# Editing a nanobody against an anti-sigma factor antagonist

The target was an anti-sigma factor antagonist: MAEQPAPREQLTATVTVHATVAHLHLSGELDMDTVPDVEAAVRTAFLGHPRIIIIEASALSFCDCAGLGALLRASRRITDTGGVFHLENPSPRLVRLAALTGTSAALGLAAPLSPPRQEPRVDAPAIGAGR

The starting nanobody, numbered sequentially along its chain: EVQLVESGGGLVQPGGSLRLSCAASGRAFDLPALGWFRQAPGKGRELVASISRSGRVMYYPDSVEGRFTISRDNAKRMVYLQMNSLRAEDTAVYYCAAGSGMRYPDSYYYWGQGTQVTVSS

Folding the sequences together gives this model.
């Protein structure tokens, strides 16, 4: 029988797939005790050979470094196949944790839709101008 | 000695709701995946929901668009499918199944006999 963790530490993961995009909706707390559930959800998504993994984190109330590790492993797995990883609606704490650990880009937090740019020809600024 | 017995099917109006139940005996309940499949006339079987042994990982295809919810009750050894906002295209025989993987029929070893769901005015 499946074991139930303490109520505040439960995590649920719902996997839905459309075409080559797999969405994983995480709810609850992601920590060492719940990492196995995220990894099972990732395995379920990968059964369909996705090109894009999206983890929806709007209901993710807690994530520590063990949880961050699980997200990074999911990102590594899809990018190793040439695919793309996105983390959507992370809490401010999770964004800060990714920034502090230097992992923001691996989680797809840096501008996933870059606008076209036209670079003007400019001389380098000689001094700082305002504050 | 493994049995999966579905119940709760019936006739329902479009927009209505229905809850299917599956009593799972023997080792079927403890397999890595429990799922609900449906088969409309002239079509193949389609997974509509699955749930892991822990009850914490669920899978749904995009065709159900958030209208269905799978759950399990470990004490009663029951699996449920809550179906909301039903449409005519949900008309099918619904099967409870148990197996080793969450997504594809080939991973499911045990099957119930099915319960008919008909969505019609």
């Amino acid at each position: 029988m499946a074991e139930q963790p303490a109520p505040r530490e439960q995590l649920t993961a719902t996997v839905t797939v459309h075409a080559t995009v797999a969405h994983l909706h995480l709810s609850g707390e992601l920590d060492m005790d719940t990492v196995p559930d995220v990894e099972a959800a990732v395995r379920t998504a990968f059964l369909g050979h996705p090109r894009i993994i999206i983890i929806e984190a709007s209901a993710l109330s807690f994530c520590d470094c063990a949880g961050l590790g699980a997200l990074l492993r999911a990102s590594r797995r899809i990018t190793d196949t040439g695919g793309v990883f996105h983390l959507e609606n992370p809490s401010p704490r999770l964004v800060r944790l990714a920034a502090l650990t230097g992992t923001s880009a691996a989680l797809g937090l840096a501008a996933p839709l870059s606008p076209p740019r036209q670079e003007p020809r400019v001389d380098a600024p000689a001094i700082g101008a305002g504050r | 000695e493994v049995q999966l017995v579905e119940s709760g099917g019936g006739l329902v109006q479009p927009g209505g709701s229905l809850r299917l139940s599956c009593a799972a005996s023997g080792r079927a309940f403890d397999l890595p995946a429990l799922g609900w499949f449906r088969q409309a006339p002239g079509k193949g079987r389609e997974l509509v929901a699955s749930i892991s042994r822990s009850g914490r990982v669920m899978y749904y295809p995009d065709s159900v668009e958030g209208r269905f919810t799978i759950s399990r009750d470990n004490a009663k050894r029951m699996v449920y499918l809550q179906m909301n906002s039903l449409r005519a295209e949900d008309t099918a025989v619904y099967y409870c199944a148990a197996g080793s993987g969450m997504r594809y029929p080939d991973s499911y070893y045990y099957w119930g006999q099915g319960t008919q769901v008909t969505v019609s005015s």

Every structure and outcome here comes from computer prediction, and none from an assay.

## The CDR2 rim and CDR3

Round 1 made the edit S54N, which ranked better than the start and was kept. In the nanobody's CDR2, S54 had only grazed D37 on a target helix, while asparagine formed a hydrogen bond with it. The longer side chain probably brought a donor within reach of the carboxylate.

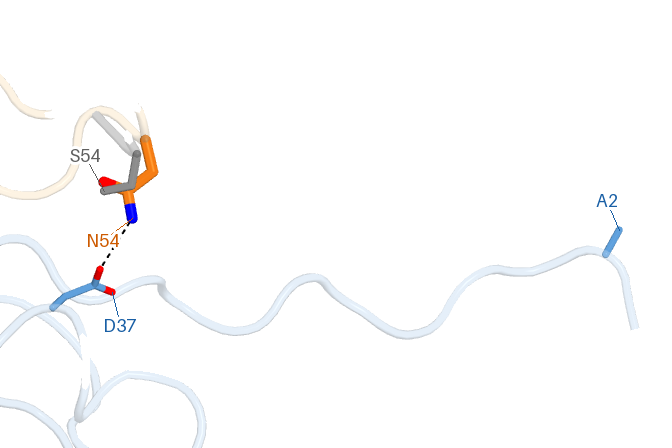
S54N near target A2 and D37, with the old side chain in gray, the new one in orange and target residues in blue. Dashes in these pictures mark polar contacts in a single prediction; the text goes by what most predictions agree on, which may be fewer bonds.

Round 2 added S100K/Y104L in CDR3 and outperformed that design in silico, becoming the best design so far. Neither residue at position 100 held a steady contact, and leucine at 104 rested against target L47 as tyrosine had. The contacts did not explain the gain, and neither edit could be credited alone.

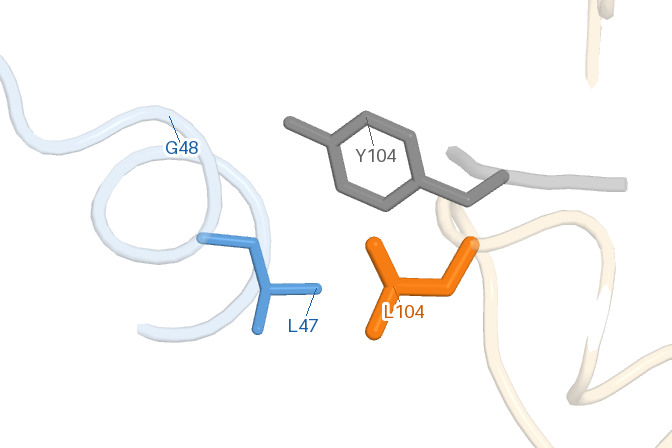
Y104L beside target L47 and G48.

## The CDR2 strand and its neighbours

Round 3 tried R56I/V57H/Y59L/L104F, which ranked far worse and was discarded. No reliable binding pose emerged. Beforehand, R56 had formed a salt bridge with target D37, V57 had leaned on D37 and A41, Y59 had covered V15, V17 and T44, and L104 had met L47. With so much changed, the damage could not be traced to one edit.

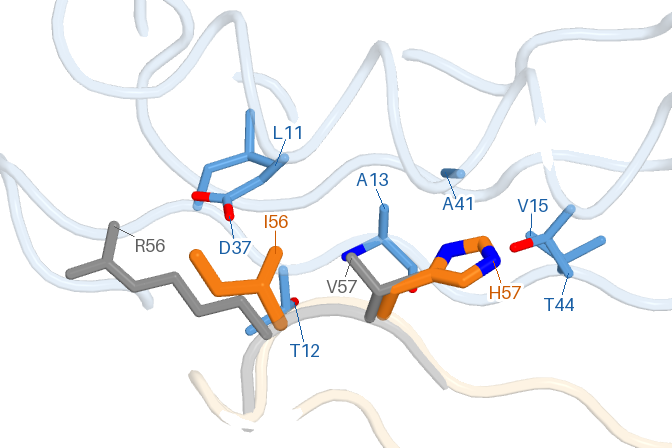
R56I and V57H laid onto the earlier design's pose, with target L11, A13, D37 and A41.

In round 4, R56Q alone sharply reduced predicted binding and was dropped. Glutamine kept the backbone hydrogen bond to target A13 and still lay against D37, but a neutral amide cannot form a salt bridge. That suggested arginine's charge mattered beyond simply filling the space.

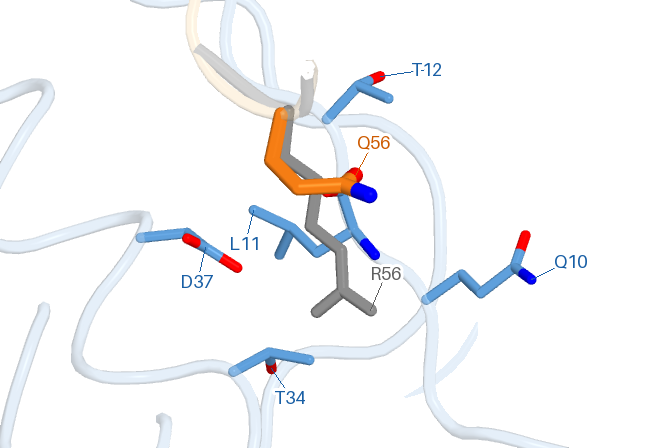
R56Q among target Q10, L11, T34 and D37.

Y59E, in round 5, was far inferior by the score and was set aside. Tyrosine had spanned V15 and V17 on a target strand and T44 on the helix, whereas glutamate reached only V15. Binder M58 picked up target T12, but Y60 lost target T16, and R103 lost its packing on T44 and its hydrogen bond to A45. A charged group was probably a poor substitute for a ring on this largely nonpolar patch.

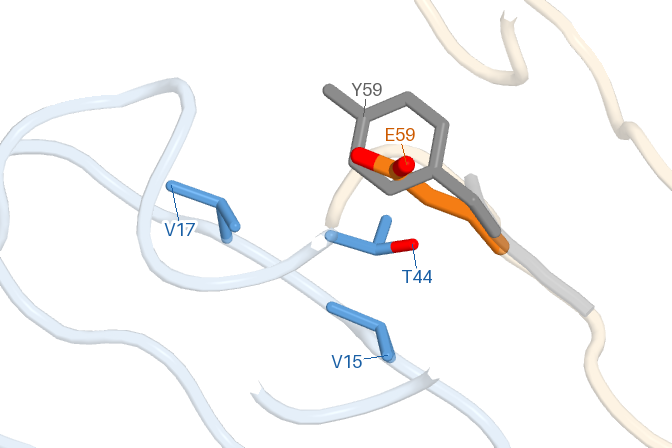
Y59E facing target V15, V17 and T44.

Round 6 combined R56N/M58K/R103G/L104Y, underperformed badly and was not kept. N56 hydrogen-bonded to target Q10 and D37 but gave up the salt bridge. K58 preserved the backbone bonds to A13 and V15, and Y104 still met L47. In CDR3, R103 had packed against target T44 and L47 and bonded to the backbone of T44 and A45, while glycine barely brushed that helix. Losing either arginine could have contributed.

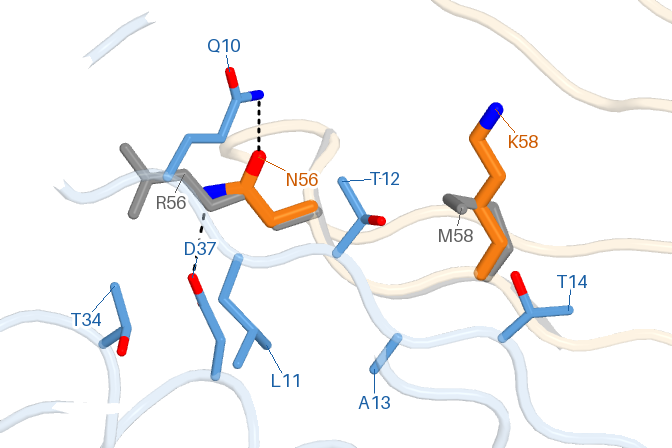
R56N and M58K near target Q10, A13, T14 and D37.

Round 7 tested M58T, which ranked worse and was dropped. Like methionine, threonine paired its backbone with target A13 and V15, and it added a hydrogen bond to T14. Elsewhere, binder L104 slipped off L47. The contacts offered no clear cause, but an extra hydrogen bond did not guarantee a better prediction.

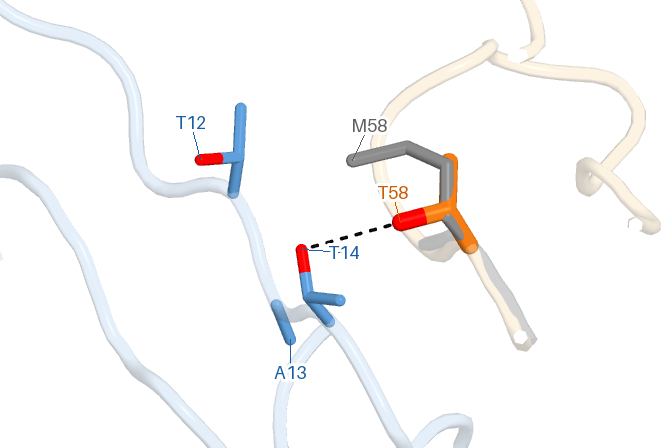
M58T alongside target T12, A13 and T14.

Round 8 tried M58T/G101T, and predicted binding again fell below the best design so far, still the one from round 2. T58 made the same bond to target T14, and T101 in CDR3 lightly touched L47, where glycine had made no steady contact. The second edit did not make up for the first, and neither was kept.

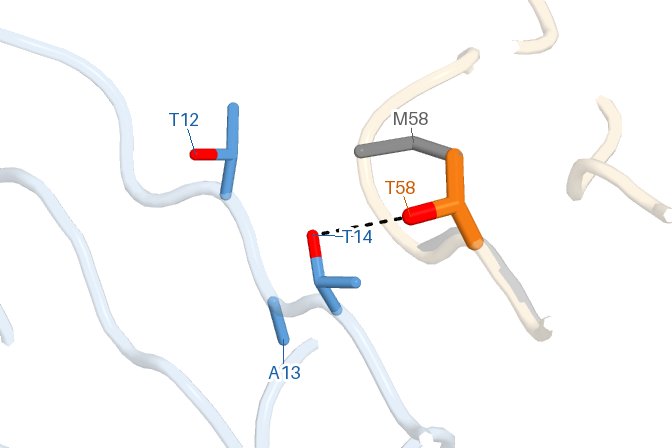
M58T, from the paired edit, with target T12, A13 and T14.

## CDR3 against the target helix

Round 9's L31A/R56N/M102F/R103K ranked far worse and was discarded. Position 31 in CDR1 had no steady contact before or after. F102 extended methionine's contact with target T44 to L47 and G48, but N56 traded the D37 salt bridge for a hydrogen bond, K103 lost its hold on the helix, and L104 left L47. The broader packing at 102 apparently could not offset the other changes.

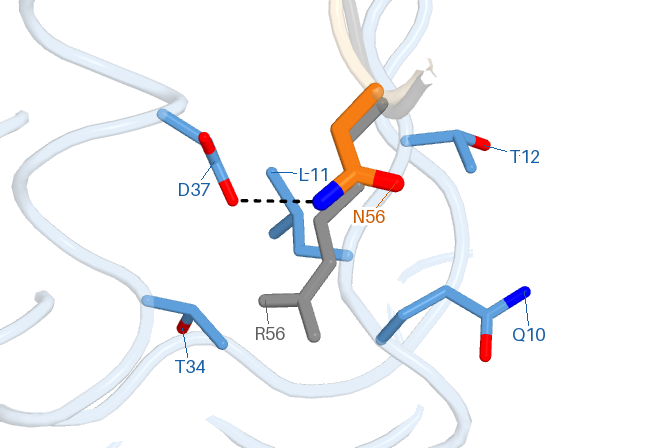
R56N near target Q10, L11 and D37.

Round 10 isolated R103K, which was also far inferior by the score and was dropped. Lysine kept the positive charge and touched target L47, but lost the packing on T44 and the bonds to the T44 and A45 backbone. Binder L104 also came off L47. Charge alone was therefore unlikely to be enough: arginine's flat guanidinium group can donate hydrogen bonds to neighbouring carbonyls in a way lysine's amine does not easily match.

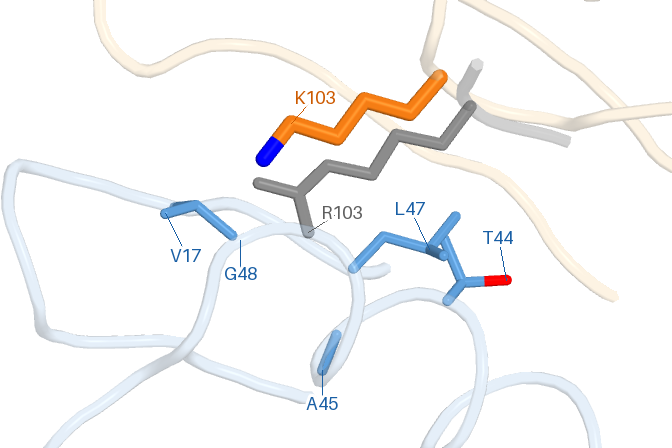
R103K beside target T44, A45 and L47.

In round 11, M102L/L104F/P105R/D106S underperformed in silico and was not kept. L102 only skimmed target T44, where methionine had packed, and F104 took over leucine's contact with L47. Positions 105 and 106 made no steady contact either way, while binder R56 gained one with Q10. These small shifts singled out no culprit.

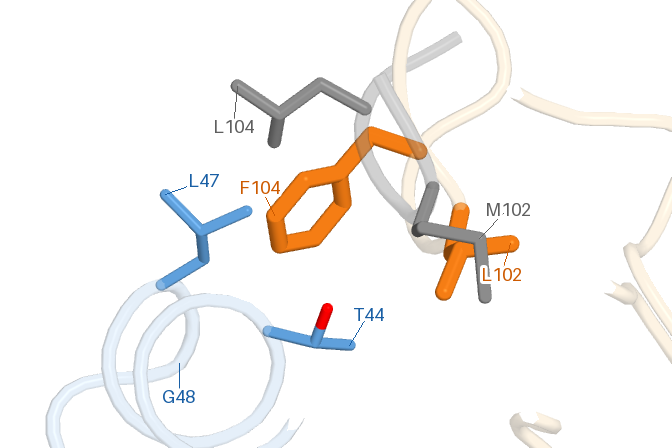
L104F and M102L with target T44, L47 and G48.

R103F, in round 12, greatly reduced predicted binding and was set aside. The ring lay against target L47 but had no donors for the helix backbone. Although R56 gained Q10, binder Y59 lost T44, Y60 lost T16 and L104 lost L47. Together with the lysine result, this implied that arginine's hydrogen bonding helped seat the surrounding interface.

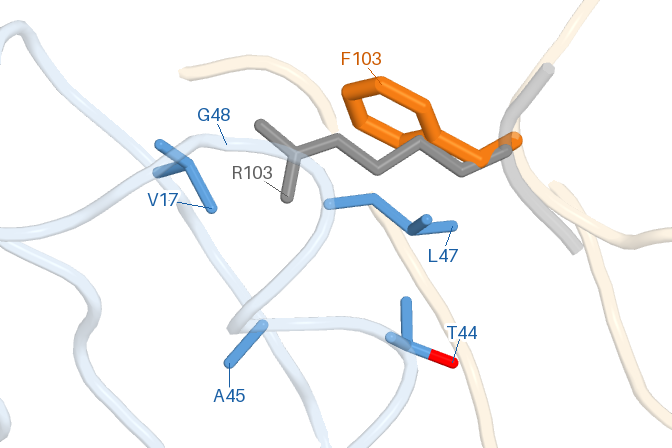
R103F facing target V17, T44, A45 and L47.

## Around target D37

Round 13 introduced R56W, which ranked far worse and was discarded. The complex could not be modelled with confidence, so there were no new contacts to read. Tryptophan, like glutamine, lacks the charge to pair with target D37, and its bulk may have been a further obstacle.

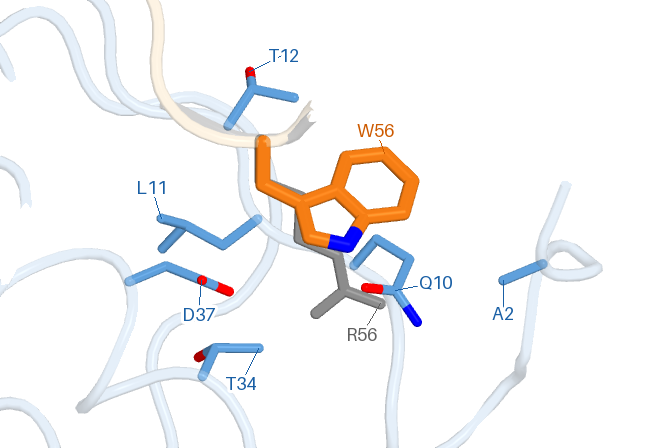
R56W with target Q10, L11, T34 and D37.

N54K, in round 14, was inferior by the score and was dropped. Asparagine's hydrogen bond to target D37 disappeared and lysine found no steady partner, though binder R56 gained a contact with Q10. A second positive charge near D37 might sound attractive, but this spot seemed to favor a donor of the right length.

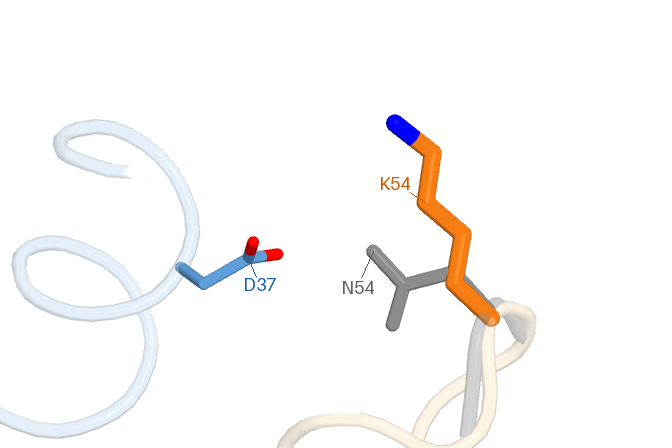
N54K near target D37.

## The aromatic patch and the CDR3 flank

Round 15 made Y59F/G101T/M102L/D106S, outperformed the round 2 design in silico and became the best design so far. F59 covered target V15, V17 and T44 just as tyrosine had, suggesting that the hydroxyl was dispensable. T101 now grazed L47, L102 touched T44 more lightly than methionine, and position 106 still had no steady contact. The contacts did not account for the gain. All three CDR3 edits had appeared in lower-ranked combinations, but Y59F was never tested alone, so the credit belonged to the set.

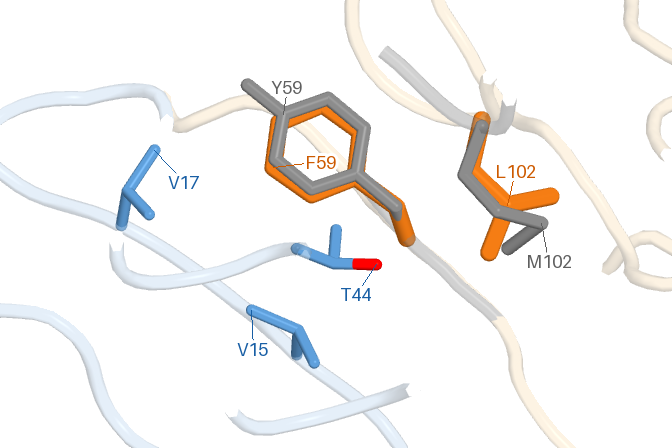
Y59F and M102L against target V15, V17 and T44.

Round 16 tried L104G, which left predicted binding essentially unchanged and was not adopted. Glycine gave up the contact with target L47, while binder L102 settled against T44. Either leucine's contact had been worth little, or its neighbour compensated.

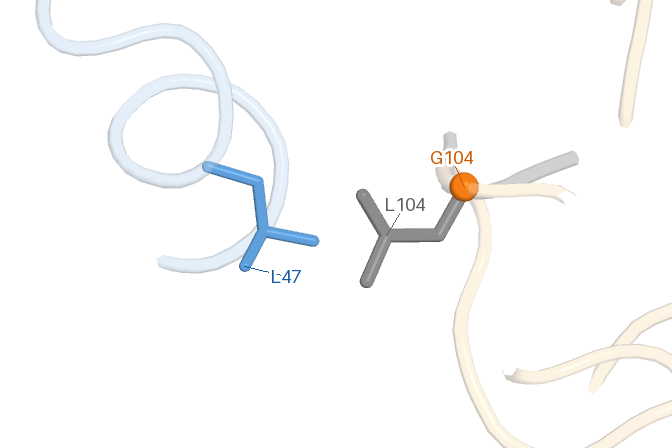
L104G beside target L47.

## The whole interface

The best design overall came from round 15 and carried S54N/Y59F/S100K/G101T/M102L/Y104L/D106S. It ranked far better than the start, with a confidently predicted interface.

Its sequence: EVQLVESGGGLVQPGGSLRLSCAASGRAFDLPALGWFRQAPGKGRELVASISRNGRVMFYPDSVEGRFTISRDNAKRMVYLQMNSLRAEDTAVYYCAAGKTLRLPSSYYYWGQGTQVTVSS

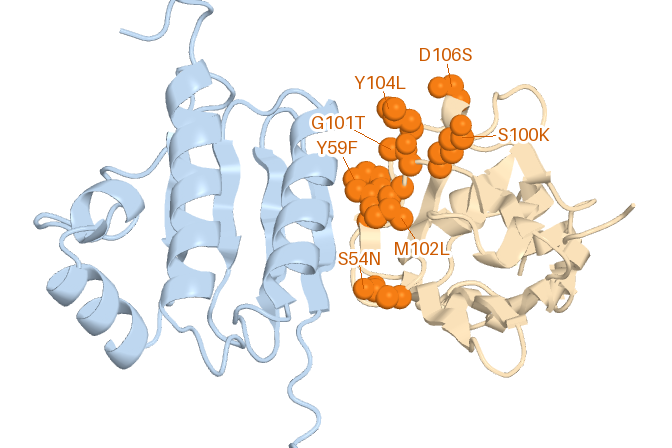
The final complex, with the target in pale blue, the binder in pale orange and side chains that differ from the start as orange spheres.

The predictions favor a binder that pairs with the target's strand and grips the adjacent helix. Binder R56, M58 and Y60 supplied backbone hydrogen bonds to target A13 and V15, with methionine preferred over threonine at 58. Binder V57 lay against D37 and A41, Y60 against T14 and T16, and D62 bonded to H18, though none of those three was varied alone.

For side chains, the predictions favor arginine at 56 to form a salt bridge with target D37, asparagine at 54 to hydrogen-bond to the same residue, and an aromatic ring at 59 over V15, V17 and T44. They also favor arginine at 103, packed against V17, T44 and L47 and bonded to the backbone of T44 and A45. Position 104 looked more forgiving. The changes they advise against are lysine at 54, an acid at 59, and replacing either key arginine, even with lysine at 103.